The surface covered by this nanobody spans helices, loops and strands of its target, D,D-heptose 1,7-bisphosphate phosphatase from Candidatus Pelagibacterales. No binding measurements enter this account; every structure and outcome is computed.

Target sequence: MKKKNKNKIQAVFLDRDGTINYDSGYTHKFSNFKFRPKVIDGLRFLSKKNFLIFIVTNQAGIAKGKFKLSDLNKLHMKLKEFLKKKNITVNEIQYCPYHPKAIIKKYQKITNLRKPGNLMIKNILKKWNVDLKRSFMLGDMPSDKLAAKRSNLYFEYVKSNFLQQVKKIEKKISNY

Starting nanobody: EVQLVESGGGLVQAGGSLRLSCVASGIIPPNSLQAWYRQPPGNERDWVATIIGTELDYADSVKGRFTVSRDNAKNTLYLQMNSLEPEDTATYYCWDHDDDIWGQGTLVTVSS

Computed backbone of the complex, before any changes:
């Protein structure tokens, strides 16, 4: 059995809706998944710089009966396949289907899996040897910022020019 | 079910103060994550301040001038804005994380 590589690897942690795609409310079909400007270019830049790419997303639409878990899994499969064809590997997608006010009882839960809790990030850190000092998170909501803070990740709110933003951040952390 | 209503906006001279209120129509638990945002004319919505329990956080542009607080008995979120600058001109919105709802906004205009 092959030993794990103990070298730490830089990573980006991304919120989904409002960060990589436009938030159309309960996005669950790839046909409705519209990338924000320069996101694909920015992800390709990060891939070329050997960043692991992670998505961490609250998906309360499942808890509220707006779509099913199978819909989300299909969307994320298609998203990963689409990006892979563009030489972008999304290494893991973590999602939270729970909500304290869920309509569907099995998804009614108070949990640190839901941002501003940081359990989705912790789950990634258990599997991947991430260099936190050379890693960062982008999101559009205070819940994203607090989740990042609780994991000692540098955080920025996503900007309109995603490519310029990730280039500036990469330059800052390469000076470490 | 929960609705948020902002009030307290208006016209103020630079250097002045305003206090914004955000009243919720339903119960907001004391440890709920709530935030203030603002949208300057012709621009995107920007984060201003966050409260969760006793933990407070502020955007750099307002730190030391703005204070977020909550009165749980009145189900009301406040934003005290001091030393206002023309760049603070915006529609201010409150947001509740658990319900994922926004208020209608209250306009703040800071004149030089």
């Amino acid at each position: 059995m092959k030993k794990k590589n103990k070298n730490k690897i830089q990573a980006v942690f991304l919120d989904r809706d409002g960060t990589i795609n436009y938030d159309s409310g309960y996005t669950h079909k790839f046909s409705n998944f519209k990338f924000r400007p320069k996101v694909i270019d920015g992800l390709r830049f990060l891939s070329k710089k050997n960043f692991l790419i992670f998505i961490v997303t609250n998906q309360a639409g499942i808890a509220k009966g707006k779509f099913k878990l199978s819909d989300l899994n299909k969307l994320h499969m298609k998203l990963k396949e689409f990006l892979k064809k563009k030489n972008i590997t999304v290494n893991e997608i973590q999602y939270c289907p729970y909500h304290p006010k869920a309509i569907i009882k099995k998804y009614q839960k108070i949990t640190n899996l839901r941002k501003p809790g940081n359990l989705m990030i912790k789950n990634i850190l258990k599997k991947w040897n991430v260099d936190l000092k050379r890693s960062f998170m982008l999101g559009d909501m205070p819940s994203d910022k607090l989740a990042a803070k609780r994991s000692n990740l540098y955080f920025e709110y996503v900007k309109s020019n995603f490519l310029q933003q990730v280039k500036k951040i990469e330059k800052k952390i390469s000076n470490y | 079910e929960v609705q948020l209503v902002e009030s307290g906006g208006g016209l103020v001279q630079a250097g002045g103060s305003l206090r914004l209120s955000c009243v919720a129509s339903g119960i907001i638990p004391p440890n709920s994550l709530q935030a203030w945002y603002r949208q300057p004319p012709g621009n995107e919505r920007d984060w201003v301040a966050t409260i969760i329990g006793t933990e407070l956080d502020y955007a750099d542009s307002v730190k030391g001038r703005f204070t977020v607080s909550r009165d749980n008995a009145k189900n009301t979120l406040y934003l005290q804005m001091n030393s206002l600058e023309p760049e603070d001109t915006a529609t201010y919105y409150c947001w509740d994380h658990d319900d994922d709802i926004w208020g209608q906004g209250t306009l703040v205009t800071v004149s030089s």

Numbering runs sequentially along each chain, without an antibody scheme. Substitutions are always in the binder, and each design is made from, and compared with, the best design so far. At first that is the starting nanobody, which the calculation cannot place reliably on the target.

Q: What happens with glutamate in place of Asp100, in CDR3?

A: The calculation favors it, and it is kept. A defined pose appears, with Glu100 forming salt bridges to the target's Lys64 and Arg114. The extra methylene probably brings the carboxylate within their reach.

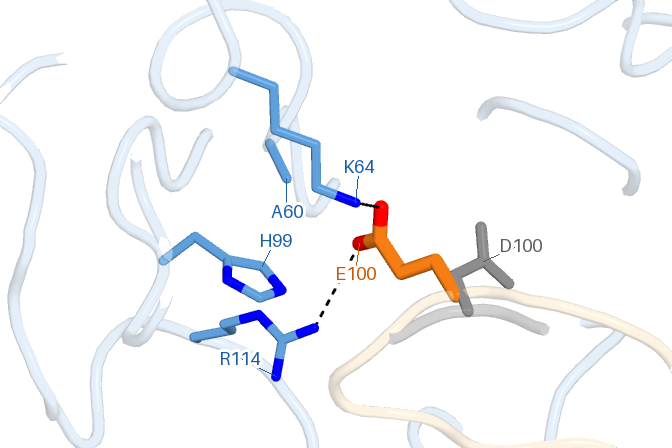
Glutamate (orange) in place of Asp100 (gray), with target residues (blue) including Lys64 and Arg114. Throughout, dashed lines are the polar contacts of just the one model drawn; the text counts only contacts that most of the models share.

Q: How does isoleucine fare in place of Leu33, in CDR1?

A: It is disfavored. Leu33 rests against the target's Pro116, Pro142 and Ser143, whereas the isoleucine design has no reliable pose. Branching nearer the backbone may spoil the fit.

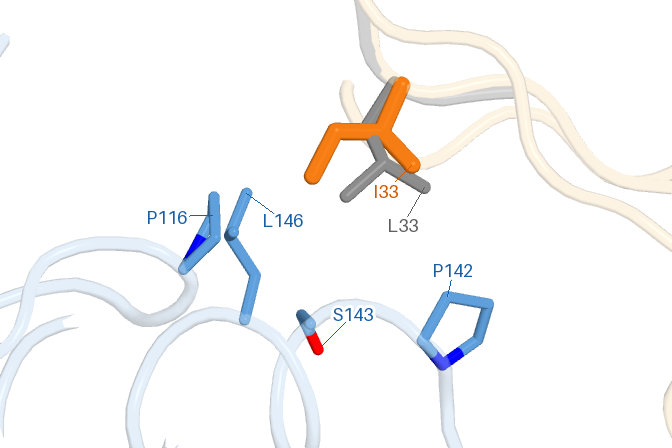
Isoleucine in place of Leu33, near target Pro116, Pro142 and Ser143.

Q: What about tyrosine in place of Asp57, in CDR2?

A: This is predicted to be very damaging. Asp57 pairs with the target's Lys145, a salt bridge that neutral tyrosine cannot make, and the pose becomes uncertain.

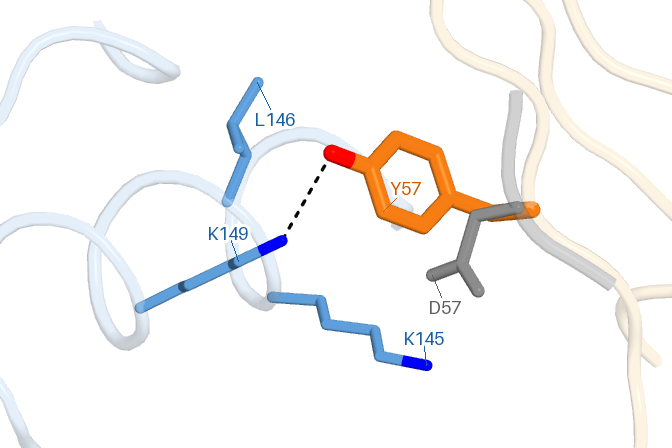
Tyrosine in place of Asp57, near target Lys145, Leu146 and Lys149.

Q: And leucine in place of Ile27, in CDR1?

A: It is predicted to be tolerated, with no real gain, so Ile27 stays. Isoleucine only grazes the target's Lys101 and leucine makes no lasting contact, suggesting that little depends on either.

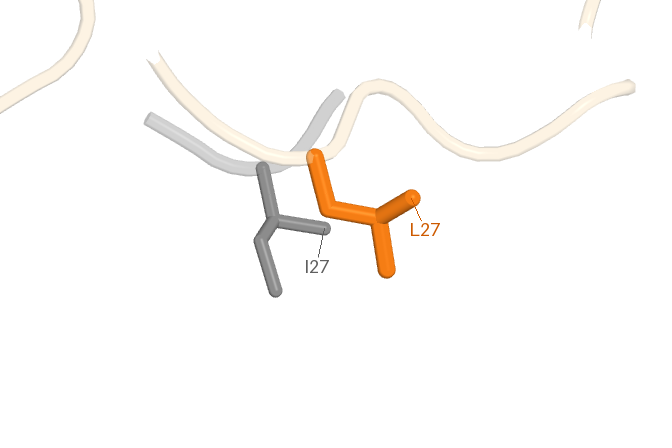
Leucine in place of Ile27, with no target residue near enough to draw.

Q: What follows from tyrosine in place of Asp57, together with lysine in place of Asp99 and arginine in place of Glu100 in CDR3?

A: The calculation strongly disfavors the combination. The three acids bridge to the target's Lys145, Lys101, and Lys64 and Arg114, respectively; without them, no dependable pose remains. Positive side chains probably repel this basic surface, but Tyr57 is very damaging alone, so their share is unknown.

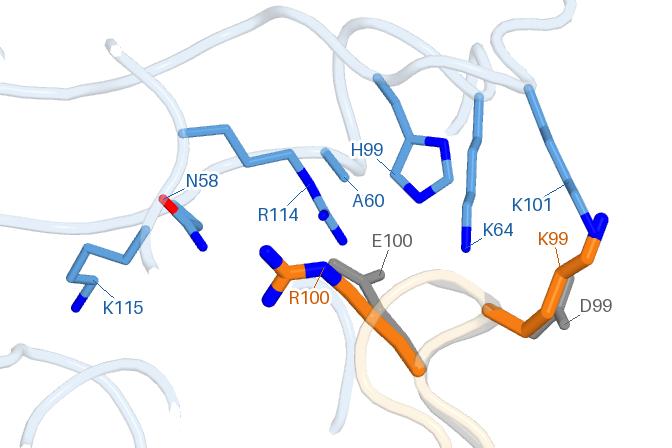
Lysine in place of Asp99 and arginine in place of Glu100, laid onto the earlier pose near target Lys64, Lys101 and Arg114.

Q: What does glutamine do in place of Glu100?

A: It is predicted to be highly damaging. Glutamine has similar reach but cannot form salt bridges with the target's Lys64 and Arg114, and the pose is no longer reliable. Taken with aspartate, this suggests that both charge and length matter.

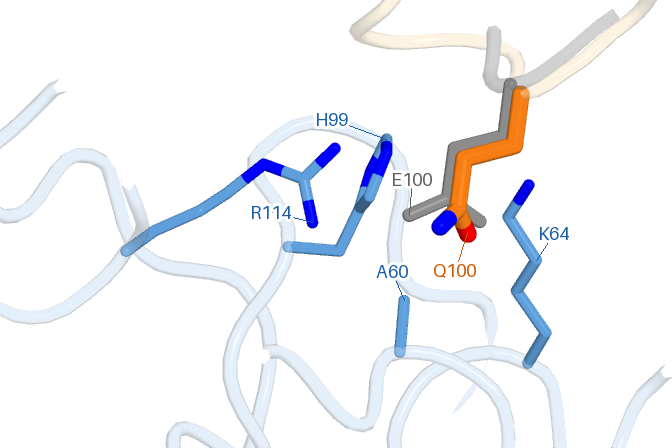
Glutamine in place of Glu100, near target Lys64 and Arg114.

Q: What about valine in place of Ala35 (CDR1), serine in place of Asp57 and alanine in place of Asp98 (CDR3)?

A: This design is strongly disfavored and cannot be placed with confidence. Ala35 only brushes the target's Pro142, while Asp57 bridges to Lys145, and Asp98 bridges to Arg114 and hydrogen-bonds through its backbone to His99. Losing two acids is a plausible cause, though the substitutions cannot be separated.

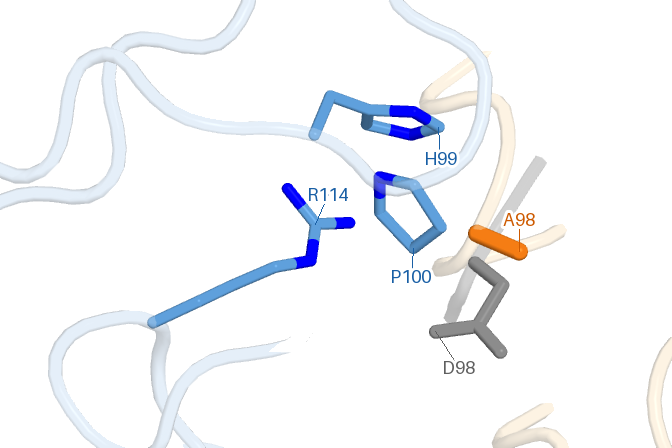
Alanine in place of Asp98, near target His99, Pro100 and Arg114.

Q: How does tryptophan fare in place of Asp98?

A: The calculation disfavors it and finds no settled pose. The large neutral ring cannot keep the salt bridge to the target's Arg114, and may disturb the backbone bond to its His99.

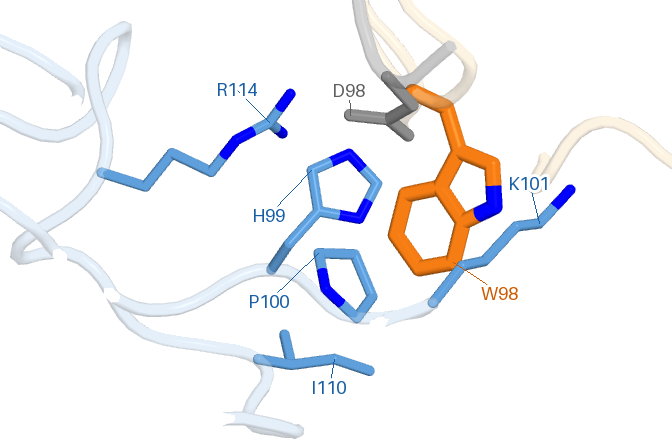
Tryptophan in place of Asp98, near target His99, Lys101 and Arg114.

Q: What comes of arginine in place of Pro30 (CDR1), with tryptophan in place of Ile52 and leucine in place of Glu55 (both CDR2)?

A: The set is predicted to be advantageous, and all three are carried forward. Ile52 packs against the target's Leu146; Trp52 also reaches Pro116 and Arg150. Leu55 settles against that same leucine, which Glu55 hardly meets. Neither residue at position 30 makes a persistent contact. Broader nonpolar packing may outweigh the loss of binder Asp98's salt bridge to target Arg114, but no single substitution can be credited.

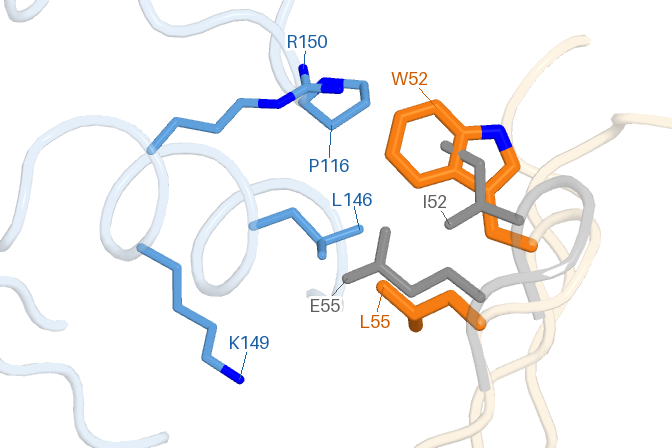
Tryptophan in place of Ile52 and leucine in place of Glu55, near target Pro116, Leu146 and Arg150.

Q: And phenylalanine in place of Leu55?

A: It is disfavored. Both side chains lie against the target's Leu146, so the contacts do not explain the difference.

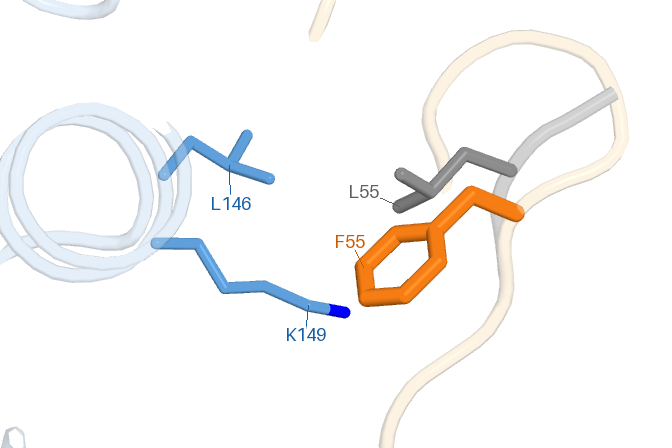
Phenylalanine in place of Leu55, near target Leu146 and Lys149.

Q: What happens with arginine in place of Trp52?

A: The predicted damage is large. The ring's packing against the target's Pro116, Leu146 and Arg150 disappears, and a positive charge now sits near Arg150. Lost packing and repulsion probably both contribute.

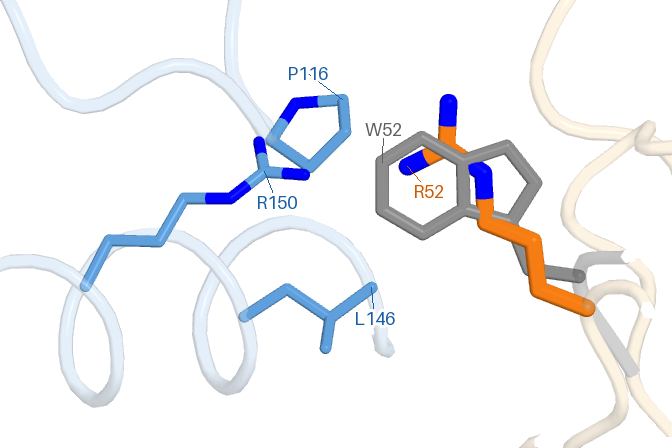
Arginine in place of Trp52, near target Pro116, Leu146 and Arg150.

Q: What does leucine do in place of Trp95, in CDR3?

A: The calculation favors it, and it is retained. Both residues contact the target's Met141, but their neighbors change: binder His97 trades packing and a hydrogen bond with target Arg114 for the same with Ser143, and binder Tyr37 leaves Met141. The smaller side chain may let the interface settle differently.

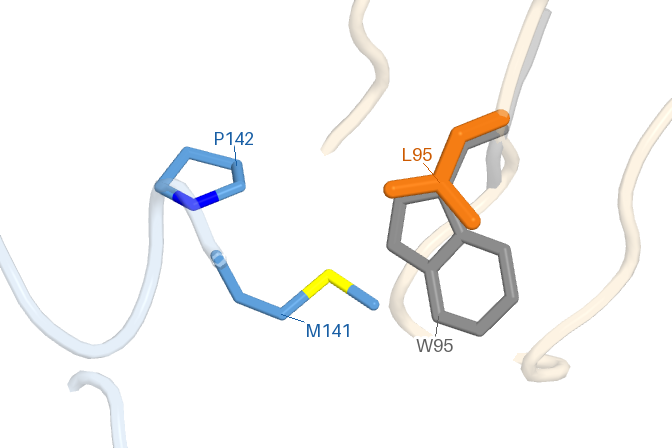
Leucine in place of Trp95, near target Met141 and Pro142.

Q: What about asparagine in place of His97, in CDR3?

A: This is predicted to be advantageous and joins the best design so far. His97 touches and hydrogen-bonds to the target's Ser143; Asn97 bonds to both its side chain and its backbone, and packs against Met141. The compact amide seems well suited to this polar spot. Binder Asp98 gains a backbone bond to target Arg114 and binder Asp99 packs against target Lys101, although Glu100 loses its bridge to target Lys64.

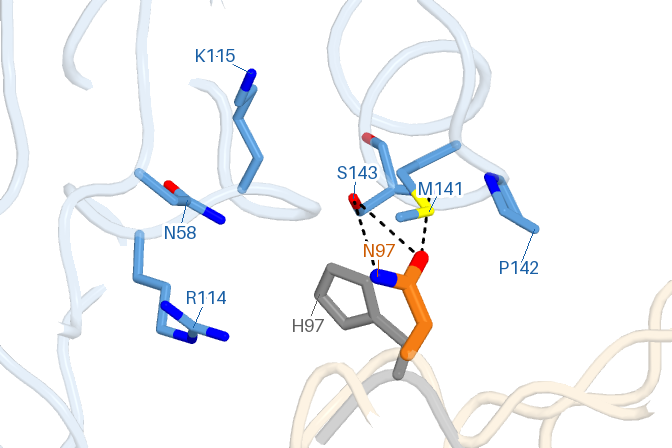
Asparagine in place of His97, near target Arg114, Met141 and Ser143.

Q: How does serine fare in place of Asp99?

A: It is disfavored by the calculation. Asp99 packs and forms a salt bridge with the target's Lys101, and its backbone bonds to Lys64. Serine merely skims Lys64. A new contact between binder Leu95 and target Pro142 apparently does not compensate.

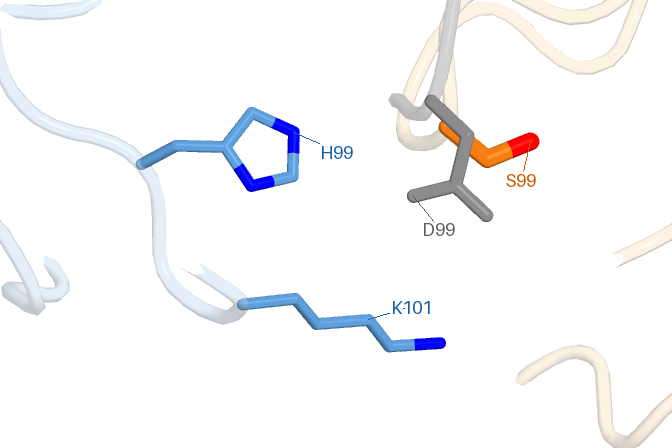
Serine in place of Asp99, near target His99 and Lys101.

Q: And tyrosine in place of Asn97?

A: The calculation strongly disfavors it. Tyrosine hydrogen-bonds to the target's Asn58 and Ser143 and packs against Met141 and Ser143, and binder Glu100 regains target Lys64. However, the bond to Ser143's backbone goes, as do the contacts of binder Leu33, Glu44 and Asp98 with target Ser143, Ser160 and Arg114, respectively. The bulky ring may push its neighbors out of position.

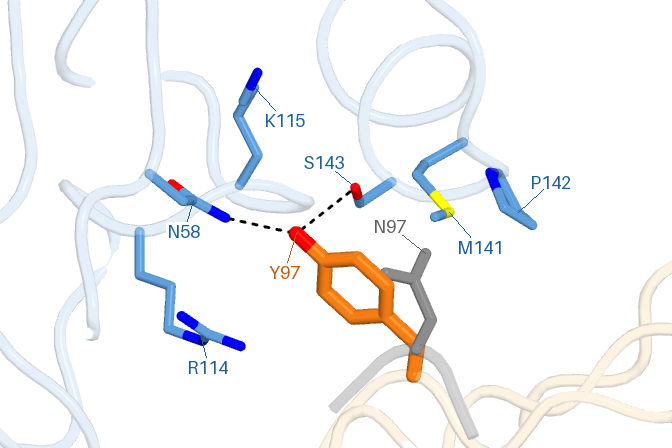
Tyrosine in place of Asn97, near target Asn58, Met141 and Ser143.

Q: What follows from threonine in place of Leu95?

A: It is predicted to be severely damaging, leaving no trustworthy pose. Threonine is probably too short and polar to reproduce leucine's packing against the target's Met141.

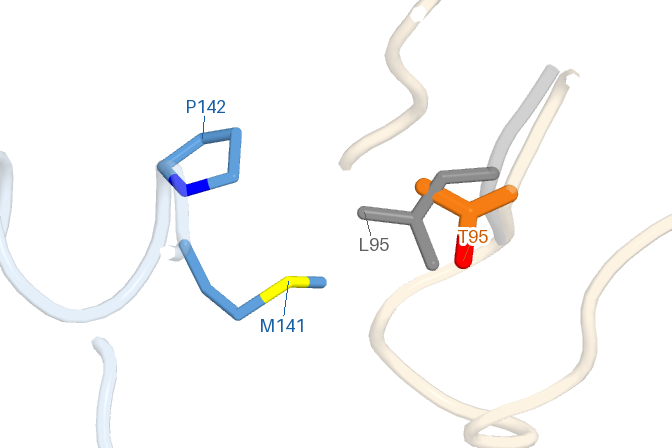
Threonine in place of Leu95, near target Met141 and Pro142.

Q: What happens with phenylalanine in place of Leu33?

A: It is strongly disfavored. Both residues contact the target's Pro142 and Ser143, but the ring meets Pro116 instead of Leu146. That exchange hardly explains so large an effect; together with isoleucine, it suggests a site sensitive to shape.

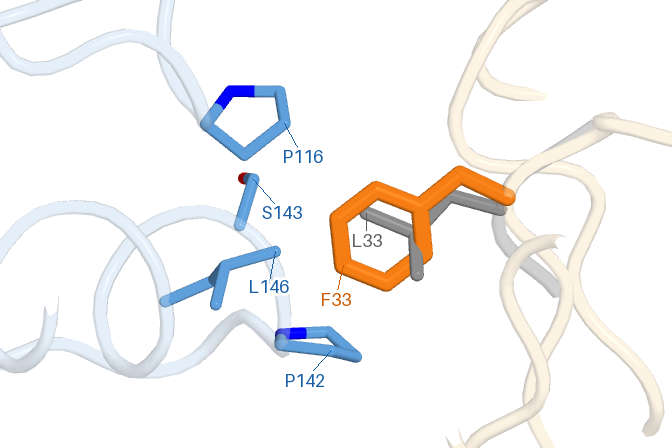
Phenylalanine in place of Leu33, near target Pro116, Pro142, Ser143 and Leu146.

The best design overall carries Arg30, Trp52, Leu55, Leu95, Asn97 and Glu100. The calculation favors it far above the start and models its interface with confidence.

Final nanobody: EVQLVESGGGLVQAGGSLRLSCVASGIIPRNSLQAWYRQPPGNERDWVATIWGTLLDYADSVKGRFTVSRDNAKNTLYLQMNSLEPEDTATYYCLDNDDEIWGQGTLVTVSS

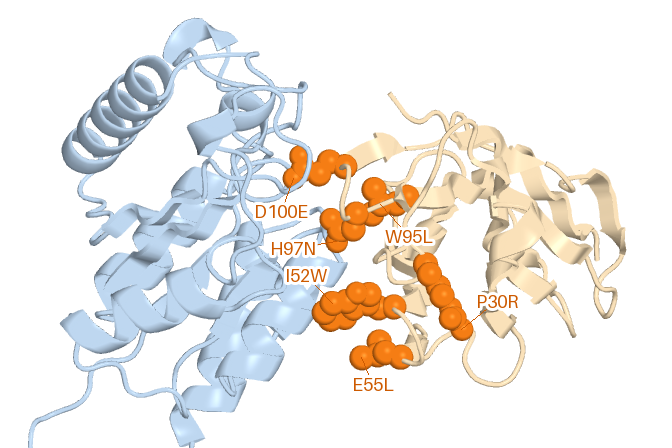
The final complex, with the target pale blue, the binder pale orange and the substituted side chains as orange spheres.

Against this target, the predictions favor acids facing basic residues: binder Asp57 with target Lys145, Asp99 with Lys101, and Glu100 with Arg114. Binder Asp98 is also worth keeping, and its backbone bonds to the target's His99 and Arg114.

Nonpolar contacts are predicted to need the proper size and shape: binder Leu33 against target Pro142, Ser143 and Leu146, Leu95 against Met141, and Trp52 across Pro116, Leu146 and Arg150. At binder position 97, a small amide suits the target's Ser143. The framework adds contacts never varied here, including binder Glu44 with target Arg36, Trp47 with Tyr157, and Trp102 with Met141.

The predictions argue against neutralizing those acids, shortening Glu100, putting a positive charge opposite the target's Arg150, or using isoleucine at binder position 33, threonine at 95, or large aromatic rings at 33, 55, 95 or 97.